The target is a bacterial DNA alkylation repair protein, or possibly one domain of it. Its binding site is a largely helical surface, with basic side chains on one side and aromatic and aliphatic ones extending across the rest. The binder is an 87-residue minibinder. All structures and outcomes here are model predictions; none comes from an experiment.

Target sequence: MAKARNVTKQSLEEEVRSALRWLKSHSTKSTLEGMARYAIPSDKAFGVAYKDMKMLGRLLGRDHELAATLWDTGVYEARMVASFVADPSQVTPAQMDRWCKDFDN

Starting binder: SEEEEEEELLEEIEEEYKISAVLGLPYSEEEDESILPFMTEDEDGNLDPEKRVKRLPAKTEADRERHFRVAAELMKRAQDKMFAEEQ

The predicted pose of the binder on its target:
């Protein structure tokens, strides 16, 4: 079975790693403690303020494949950024349902 | 009218709440504020639970389709606003 070209897949993975490094560098203790206090449902969160997550979304721009790859990391802030950069015209009902279920976990 | 009140609520959501609200497609038999897990920030960047986005009820397939279209439109509007805020 043939796979998609590795260059495109590898480029997405590199962008995701860069985004995660960016998010982790913007972590604060106060944000992380606030998330735990309000029962935000992810054990995998860096504690990044919403303002900074929006800033990353503006830096990345709308990119649906990047959004899907960010979501698959399972990191709370990456999923938030995924929602900022997903292409609304390419979101399907199946993807929306899956993302909603993932967030509850 | 109830329709006018709903339109004003959606406009307020559009102006004050996060794109992630569109991911909180409503399914809940409870009416508490934790139905949508996303909150906006205060001036210091901390989450503010008093600005939680309220869920939209979805009891039928037609409701789910409508909510999907509304969610996609809200996502687009919130994204457009976010991208414009740097001006």
């Amino acid at each position: 079975m043939a796979k998609a070209r590795n260059v495109t897949k590898q480029s997405l993975e590199e962008e995701v790693r860069s985004a995660l490094r960016w998010l982790k560098s913007h972590s604060t203790k106060s944000t992380l403690e606030g998330m735990a206090r309000y029962a935000i449902p992810s054990d995998k969160a860096f504690g990044v303020a919403y303002k900074d997550m929006k800033m990353l979304g503006r830096l990345l721009g709308r990119d649906h494949e990047l959004a899907a790859t960010l979501w698959d990391t399972g990191v709370y802030e990456a999923r938030m950024v995924a929602s900022f950069v997903a292409d609304p015209s390419q979101v399907t009902p199946a993807q929306m349902d899956r993302w909603c279920k993932d967030f509850d976990n | 009218s109830e329709e006018e009140e709903e339109e004003e609520l959606l406009e307020e959501i559009e102006e004050e709440y996060k794109i992630s609200a569109v991911l909180g497609l409503p399914y809940s038999e409870e009416e508490d504020e934790s139905i949508l897990p996303f909150m906006t920030e205060d001036e210091d960047g901390n989450l503010d639970p008093e600005k939680r986005v309220k869920r939209l009820p979805a009891k039928t397939e037609a409701d789910r389709e409508r909510h999907f279209r509304v969610a996609a439109e809200l996502m687009k509007r919130a994204q457009d606003k976010m991208f414009a805020e740097e001006q």

At the outset, the binder's second helix makes most of the contacts, running from the target's V91 and M96, past P88, to the basic K54, R58 and R62.

Trial 1 swaps L to A at position 25, D to N at 44, K to I at 54 and F to R at 83, and the modelled interaction gets much stronger. The binder's F83 lay against the target's R58, G61 and R62; arginine instead hydrogen-bonds to the backbone of G57 and F84, despite the nearby positive charge of R62. A25 gains contact with the target's M96, while positions 44 and 54 have no lasting contact before or after. The pose shifts, bringing the binder's P26 and P37 against the target's C100 and breaking the salt bridge from its R64 to the target's D97. No swap can take sole credit, and all four enter the working design.

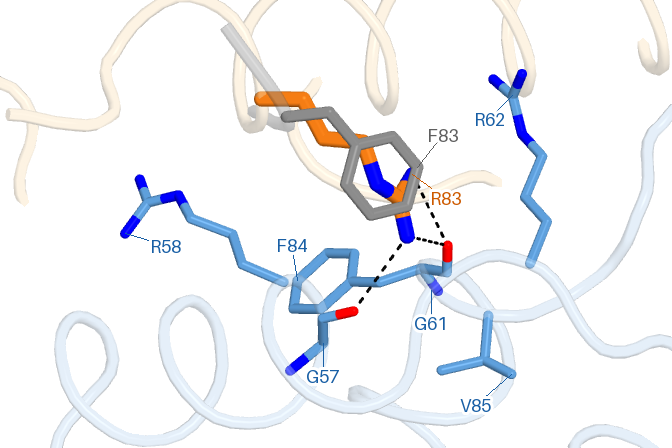
F to R at position 83 near the target's G57, R58, R62 and F84, with the old side chain gray, the new one orange and target residues blue. Here and below, any dashes link polar atoms that lie close in one sampled model; a bond that most other predictions lack is treated as absent in the text.

Trial 2, E to Y at position 85, is predicted to impair binding severely. The glutamate formed salt bridges with the target's K54 and R58, and the variant has no reliable placement. Lost charge pairing and a bulky ring may both contribute. E85 stays.

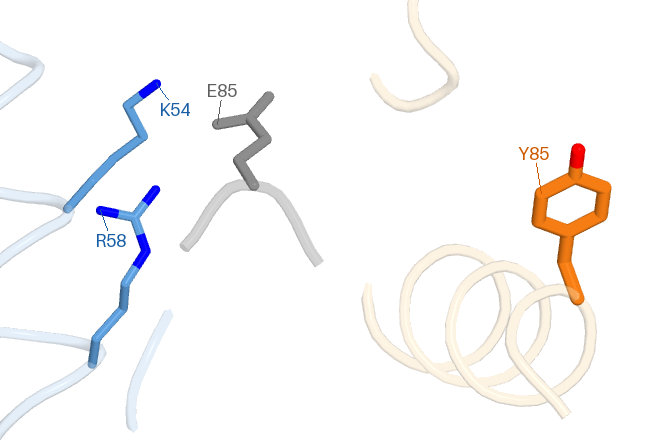
E to Y at position 85, overlaid on the earlier pose beside the target's K54 and R58.

In trial 3, K to D at position 76 is expected to reduce affinity sharply. Lysine rested against the target's P88, and with aspartate the model cannot settle on a pose. A short, acidic side chain is probably a poor substitute for lysine's hydrocarbon stem against a proline ring.

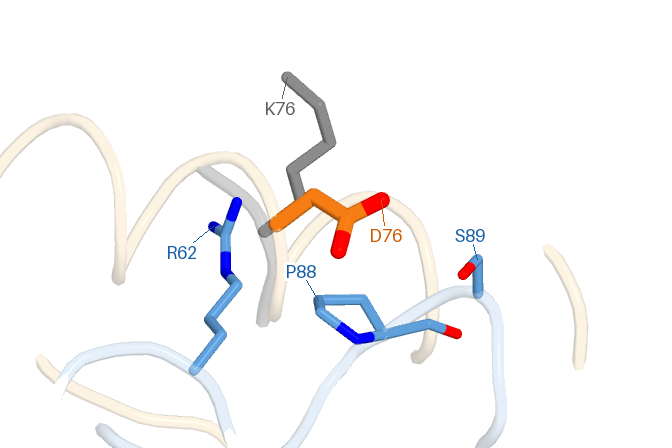
K to D at position 76, superimposed on the earlier pose near the target's R62, P88 and S89.

Trial 4 combines L to R at position 23, G to A at 24, A to L at 25 and K to E at 76, and ranks far lower. The binder's L23, A25 and K76 had contacted the target's F103, M96 and P88, respectively, with G24 grazing M96 and C100. No convincing complex emerges. A charge beside F103 or another acid at 76 could be responsible, but the effects cannot be separated.

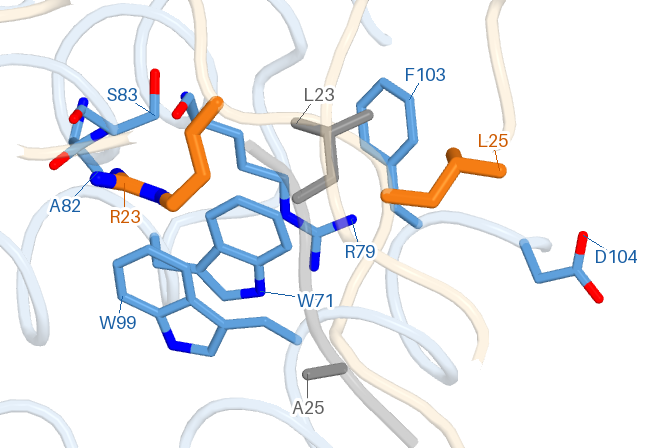
L to R at position 23 and A to L at 25, overlaid on the earlier pose near the target's W71, W99 and F103.

With L to Y at position 47 and Q to F at 79, trial 5 is predicted to destabilize the complex greatly. The binder's L47 sat against the target's Y50 and M80, while Q79 hydrogen-bonded to R62 and the backbone of S83, F84 and A86. The new pose is uncertain. Phenylalanine cannot supply those bonds, a plausible cause, though the tyrosine may also fit badly.

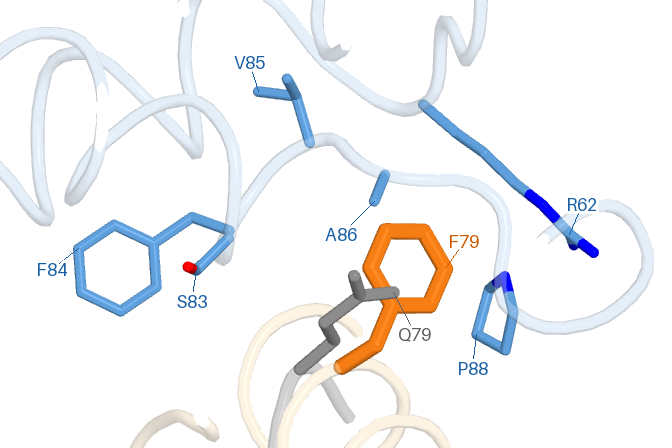
Q to F at position 79, with the target's R62, S83, F84, A86 and P88.

Trial 6 swaps F to W at position 68 and E to G at 85, and the modelled interaction becomes far weaker. Tryptophan keeps phenylalanine's contacts with the target's V91, T92 and P93 but loses M96. Glycine gives up the salt bridges to K54 and R58 and tends to loosen a helix. Either swap could account for the drop.

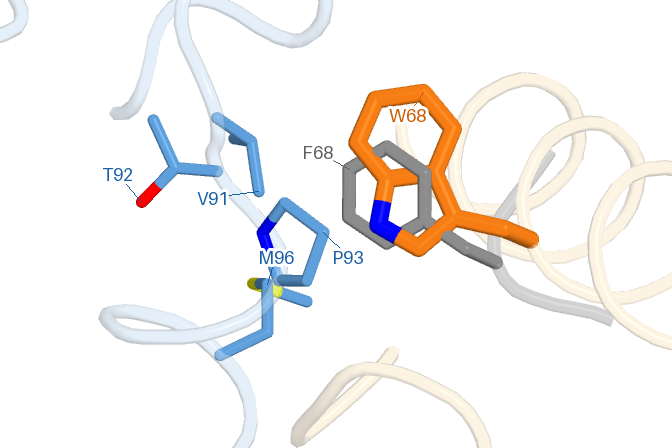
F to W at position 68 beside the target's V91, T92, P93 and M96.

Trial 7 pairs S to D at position 20 with Q to M at 79, and a large loss of affinity is expected. The serine only brushed the target's Y50 and F84, and the variant has no dependable pose. Methionine is close to glutamine in size but lacks its amide, which again suggests that hydrogen bonding matters at 79, although the added charge at 20 may share the blame.

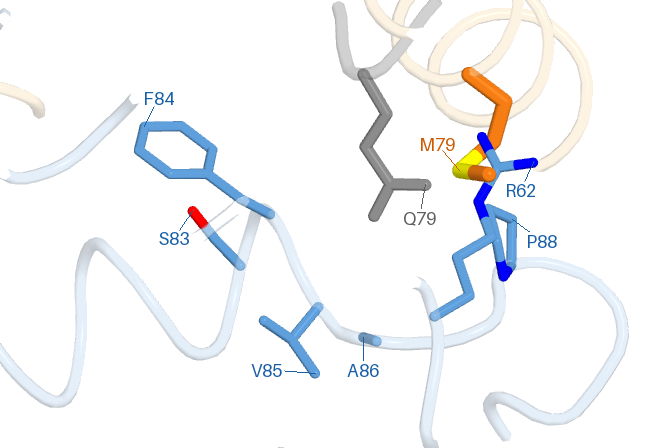
Q to M at position 79, placed on the earlier pose among the target's R62, S83, F84 and A86.

Trial 8, K to P at position 51, is predicted to improve binding. Lysine touched the target's F103 and formed a salt bridge with D104; proline keeps only the F103 contact. The contacts do not explain the gain, but proline may stiffen this binder loop in a useful shape. P51 joins the working design.

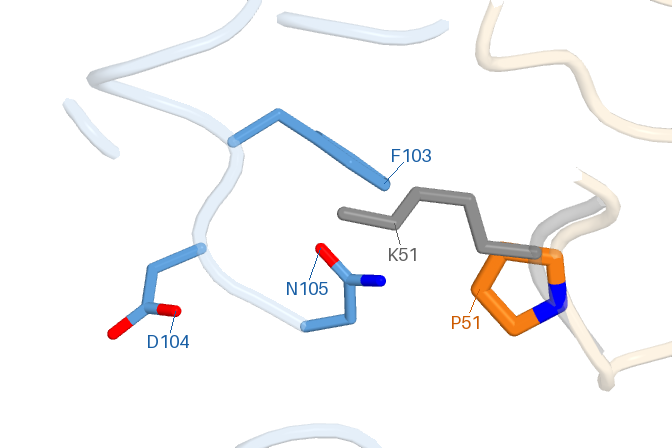
K to P at position 51 next to the target's F103, D104 and N105.

Trial 9 brings A to G at position 21, A to I at 25, A to K at 72 and K to R at 76, and ranks much lower. I25 adds a backbone hydrogen bond to the target's M96, K72 reaches V91, and R76 stays against P88. However, G21 loses the target's M80, and the binder's S20 no longer hydrogen-bonds to the target's Y50. Loosening that first binder strand may outweigh the gains.

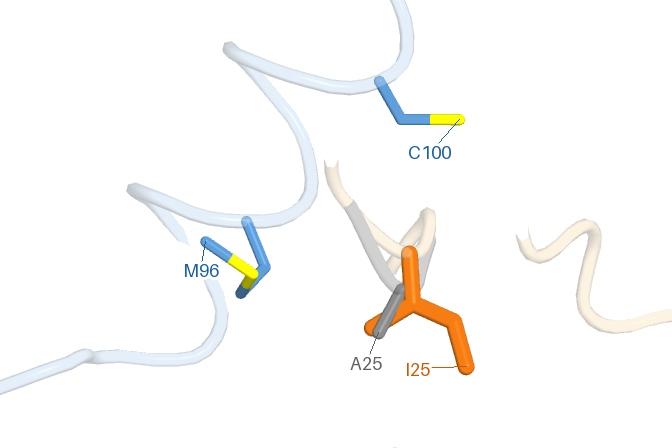
A to I at position 25, with the target's M96 and C100.

In trial 10, I to L at position 19 weakens the modelled interaction. Neither side chain makes lasting contact with the target, so the effect is presumably indirect. The binder's A25 and M75 both leave the target's M96, though its A71 moves in, and its E85 loses the salt bridge to the target's K54.

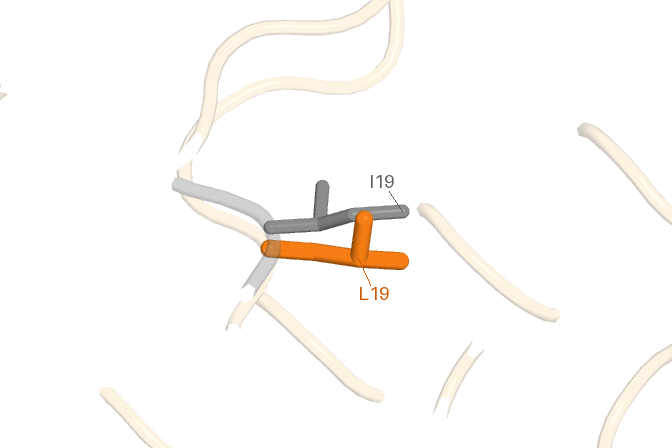
I to L at position 19, with no target residue near enough to draw.

Trial 11 swaps G to M at position 24, A to F at 25, E to M at 41 and E to Y at 86, and is expected to reduce affinity. M24 reaches the target's M80 and F103, and F25 nestles among residues including W71, M96 and W99. But the pose shifts, the binder's S20 and position 41 both lose hydrogen bonds to the target's Y50, and position 86 leaves R58. The extra hydrophobic contact apparently fails to make up for this.

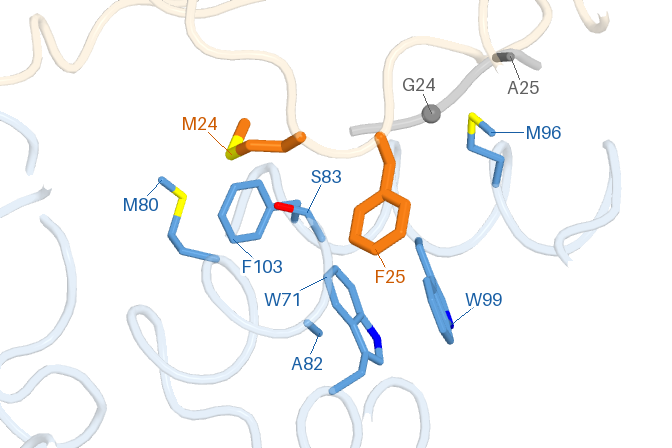
A to F at position 25 and G to M at 24 near the target's W71, M80, M96, W99 and F103, with the old binder laid onto the new pose.

Trial 12 makes V to T at position 22, F to L at 68, A to T at 72 and D to Q at 80, and is predicted to destabilize the complex. T22 loses a backbone hydrogen bond to the target's S83, L68 merely skims P93 where phenylalanine covered the whole patch, and Q80 cannot keep the salt bridge to R62. Closer contact between T72 and the target's P88 seems too little compensation.

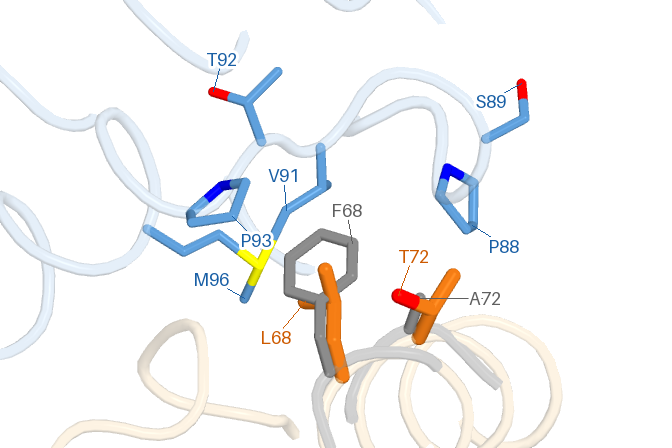
F to L at position 68 and A to T at 72, near the target's P88, V91, P93 and M96.

Trial 13, P to G at position 26 with M to L at 75, is predicted to improve binding greatly. Glycine gives up most of proline's contact with the target's D97 and C100, but its neighbours gain backbone hydrogen bonds, A25 to the target's M96 and D97, and Y27 to D97. Glycine's flexibility and free amide hydrogen may let this segment settle against the target. Leucine keeps the target's P88 and trades V91 and M96 for S83. Neither swap is tested alone, and both enter the working design.

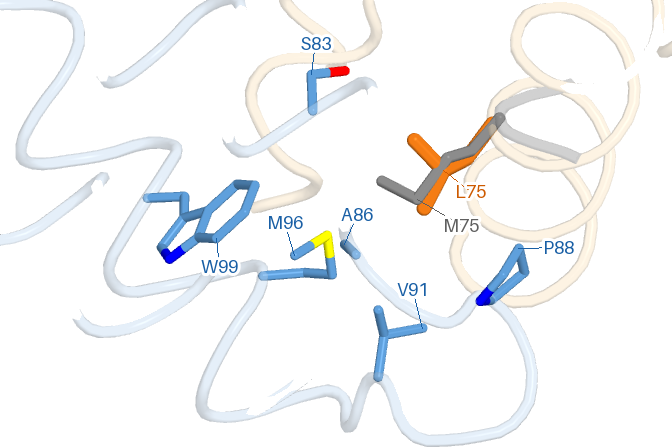
M to L at position 75 among the target's S83, P88, V91 and M96.

Trial 14 combines G to V at position 24, G to L at 45, A to F at 72 and M to D at 82, and ranks far lower, with no trustworthy pose. The first three put bulk where small residues only grazed the target. The fourth replaces a methionine lying along the target's K54, R58 and F84. Aspartate suits the charge there but offers little hydrophobic surface, so crowding and lost packing are both possible causes.

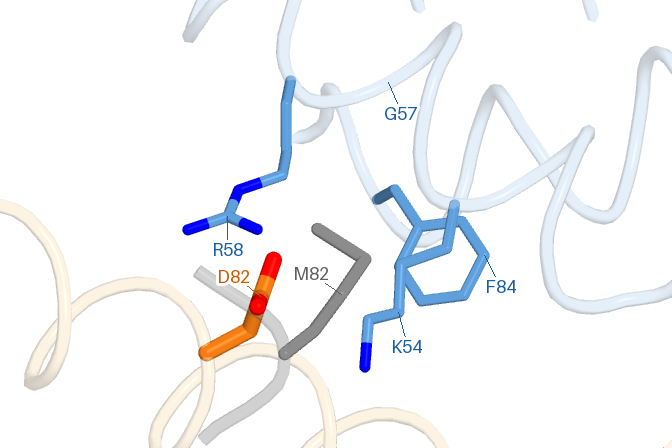
M to D at position 82 beside the target's K54, G57, R58 and F84.

Trial 15, G to A at position 45, is predicted to impair binding. A faint contact with the target's Y50 disappears, the binder's A21 and L47 leave the target's M80, and its V22 loses the bond to the target's S83. This loop may need a backbone shape that glycine adopts more easily.

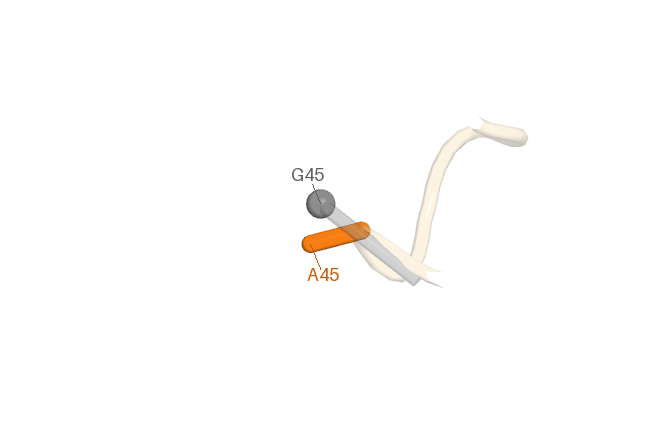
G to A at position 45, with no target residue within drawing range.

In trial 16, L to V at position 75 leaves expected affinity about the same. The shorter valine only just reaches the target's S83 and P88, and the binder's V22 loses its bond to S83. Close packing at 75 therefore seems dispensable, but the working design keeps leucine.

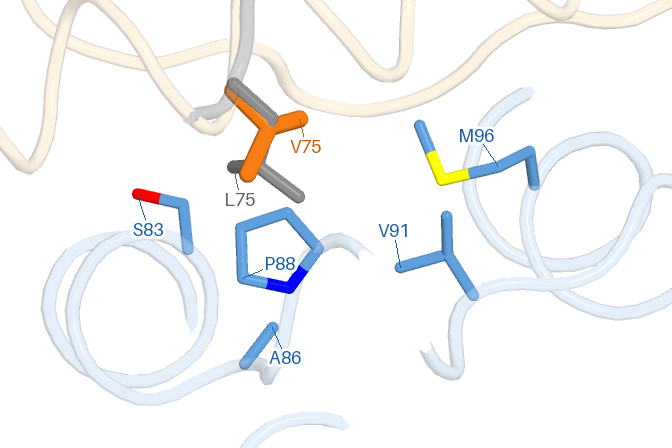
L to V at position 75 near the target's S83, A86 and P88.

Trial 17 swaps A to L at position 21, V to T at 53, K to R at 76 and E to H at 85, and the modelled interaction is essentially unchanged. L21 extends from the target's M80 to S83 and F84, R76 keeps P88 but lies near the like-charged R62, and position 53 stays out of contact. H85 loses the salt bridges to K54 and R58, and the binder's S20 leaves the target's Y50. Gains and losses may cancel, and the swaps are not kept.

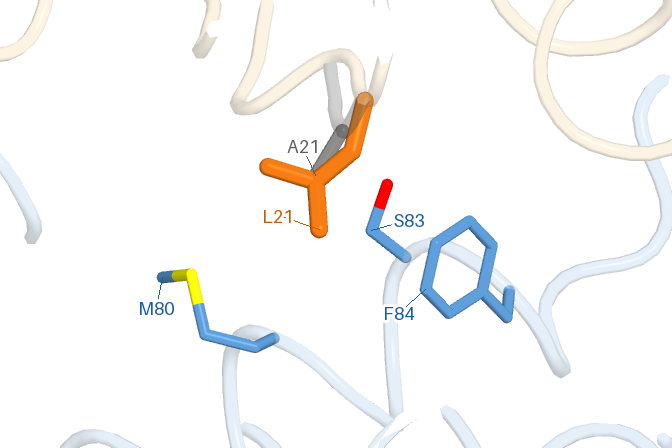
A to L at position 21, with the target's M80, S83 and F84.

The best design is that of trial 13, which also carries the swaps from trials 1 and 8. It has a confidently predicted interface and ranks far above the start.

Final binder: SEEEEEEELLEEIEEEYKISAVLGAGYSEEEDESILPFMTEDENGNLDPEPRVIRLPAKTEADRERHFRVAAELLKRAQDKMRAEEQ

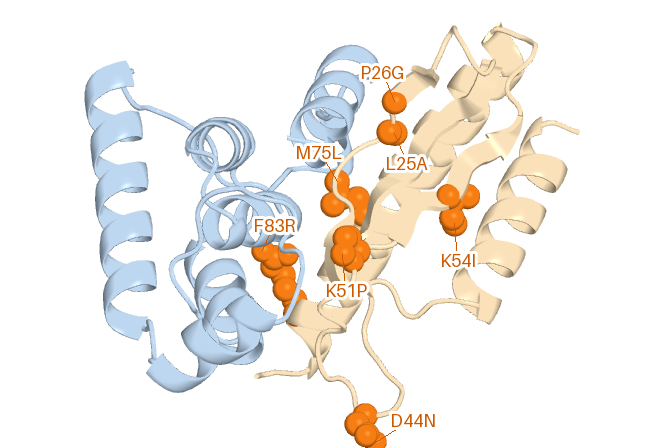
The whole final complex, with the target pale blue, the binder pale orange and side chains that differ from the start as orange spheres.

For this target, the predictions favor a helix that matches each patch it crosses: phenylalanine at 68 over the target's V91 to M96, a long basic side chain at 76 against P88, glutamine at 79 for backbone hydrogen bonds, and methionine at 82 against F84. Acids at 80 and 85 complement the target's R62, K54 and R58, though the pairing at 85 is not indispensable, and arginine at 83 can bond to the backbone nearby. Position 75 accepts leucine or valine.

Elsewhere, they favor small residues at binder positions 24 to 26, where the backbone approaches the target's M96 and D97, hydrophobic side chains at 21, 23 and 47 against M80 and F103, and hydrogen bonds from 20 and 41 to Y50. I19, G45 and P51 probably help by shaping the binder's loops. The clearest things to avoid are aspartate at 76, tyrosine at 85 and even small changes at 19 or 45; combined swaps also argue against a nonpolar residue at 79 and added bulk at 24 and 25.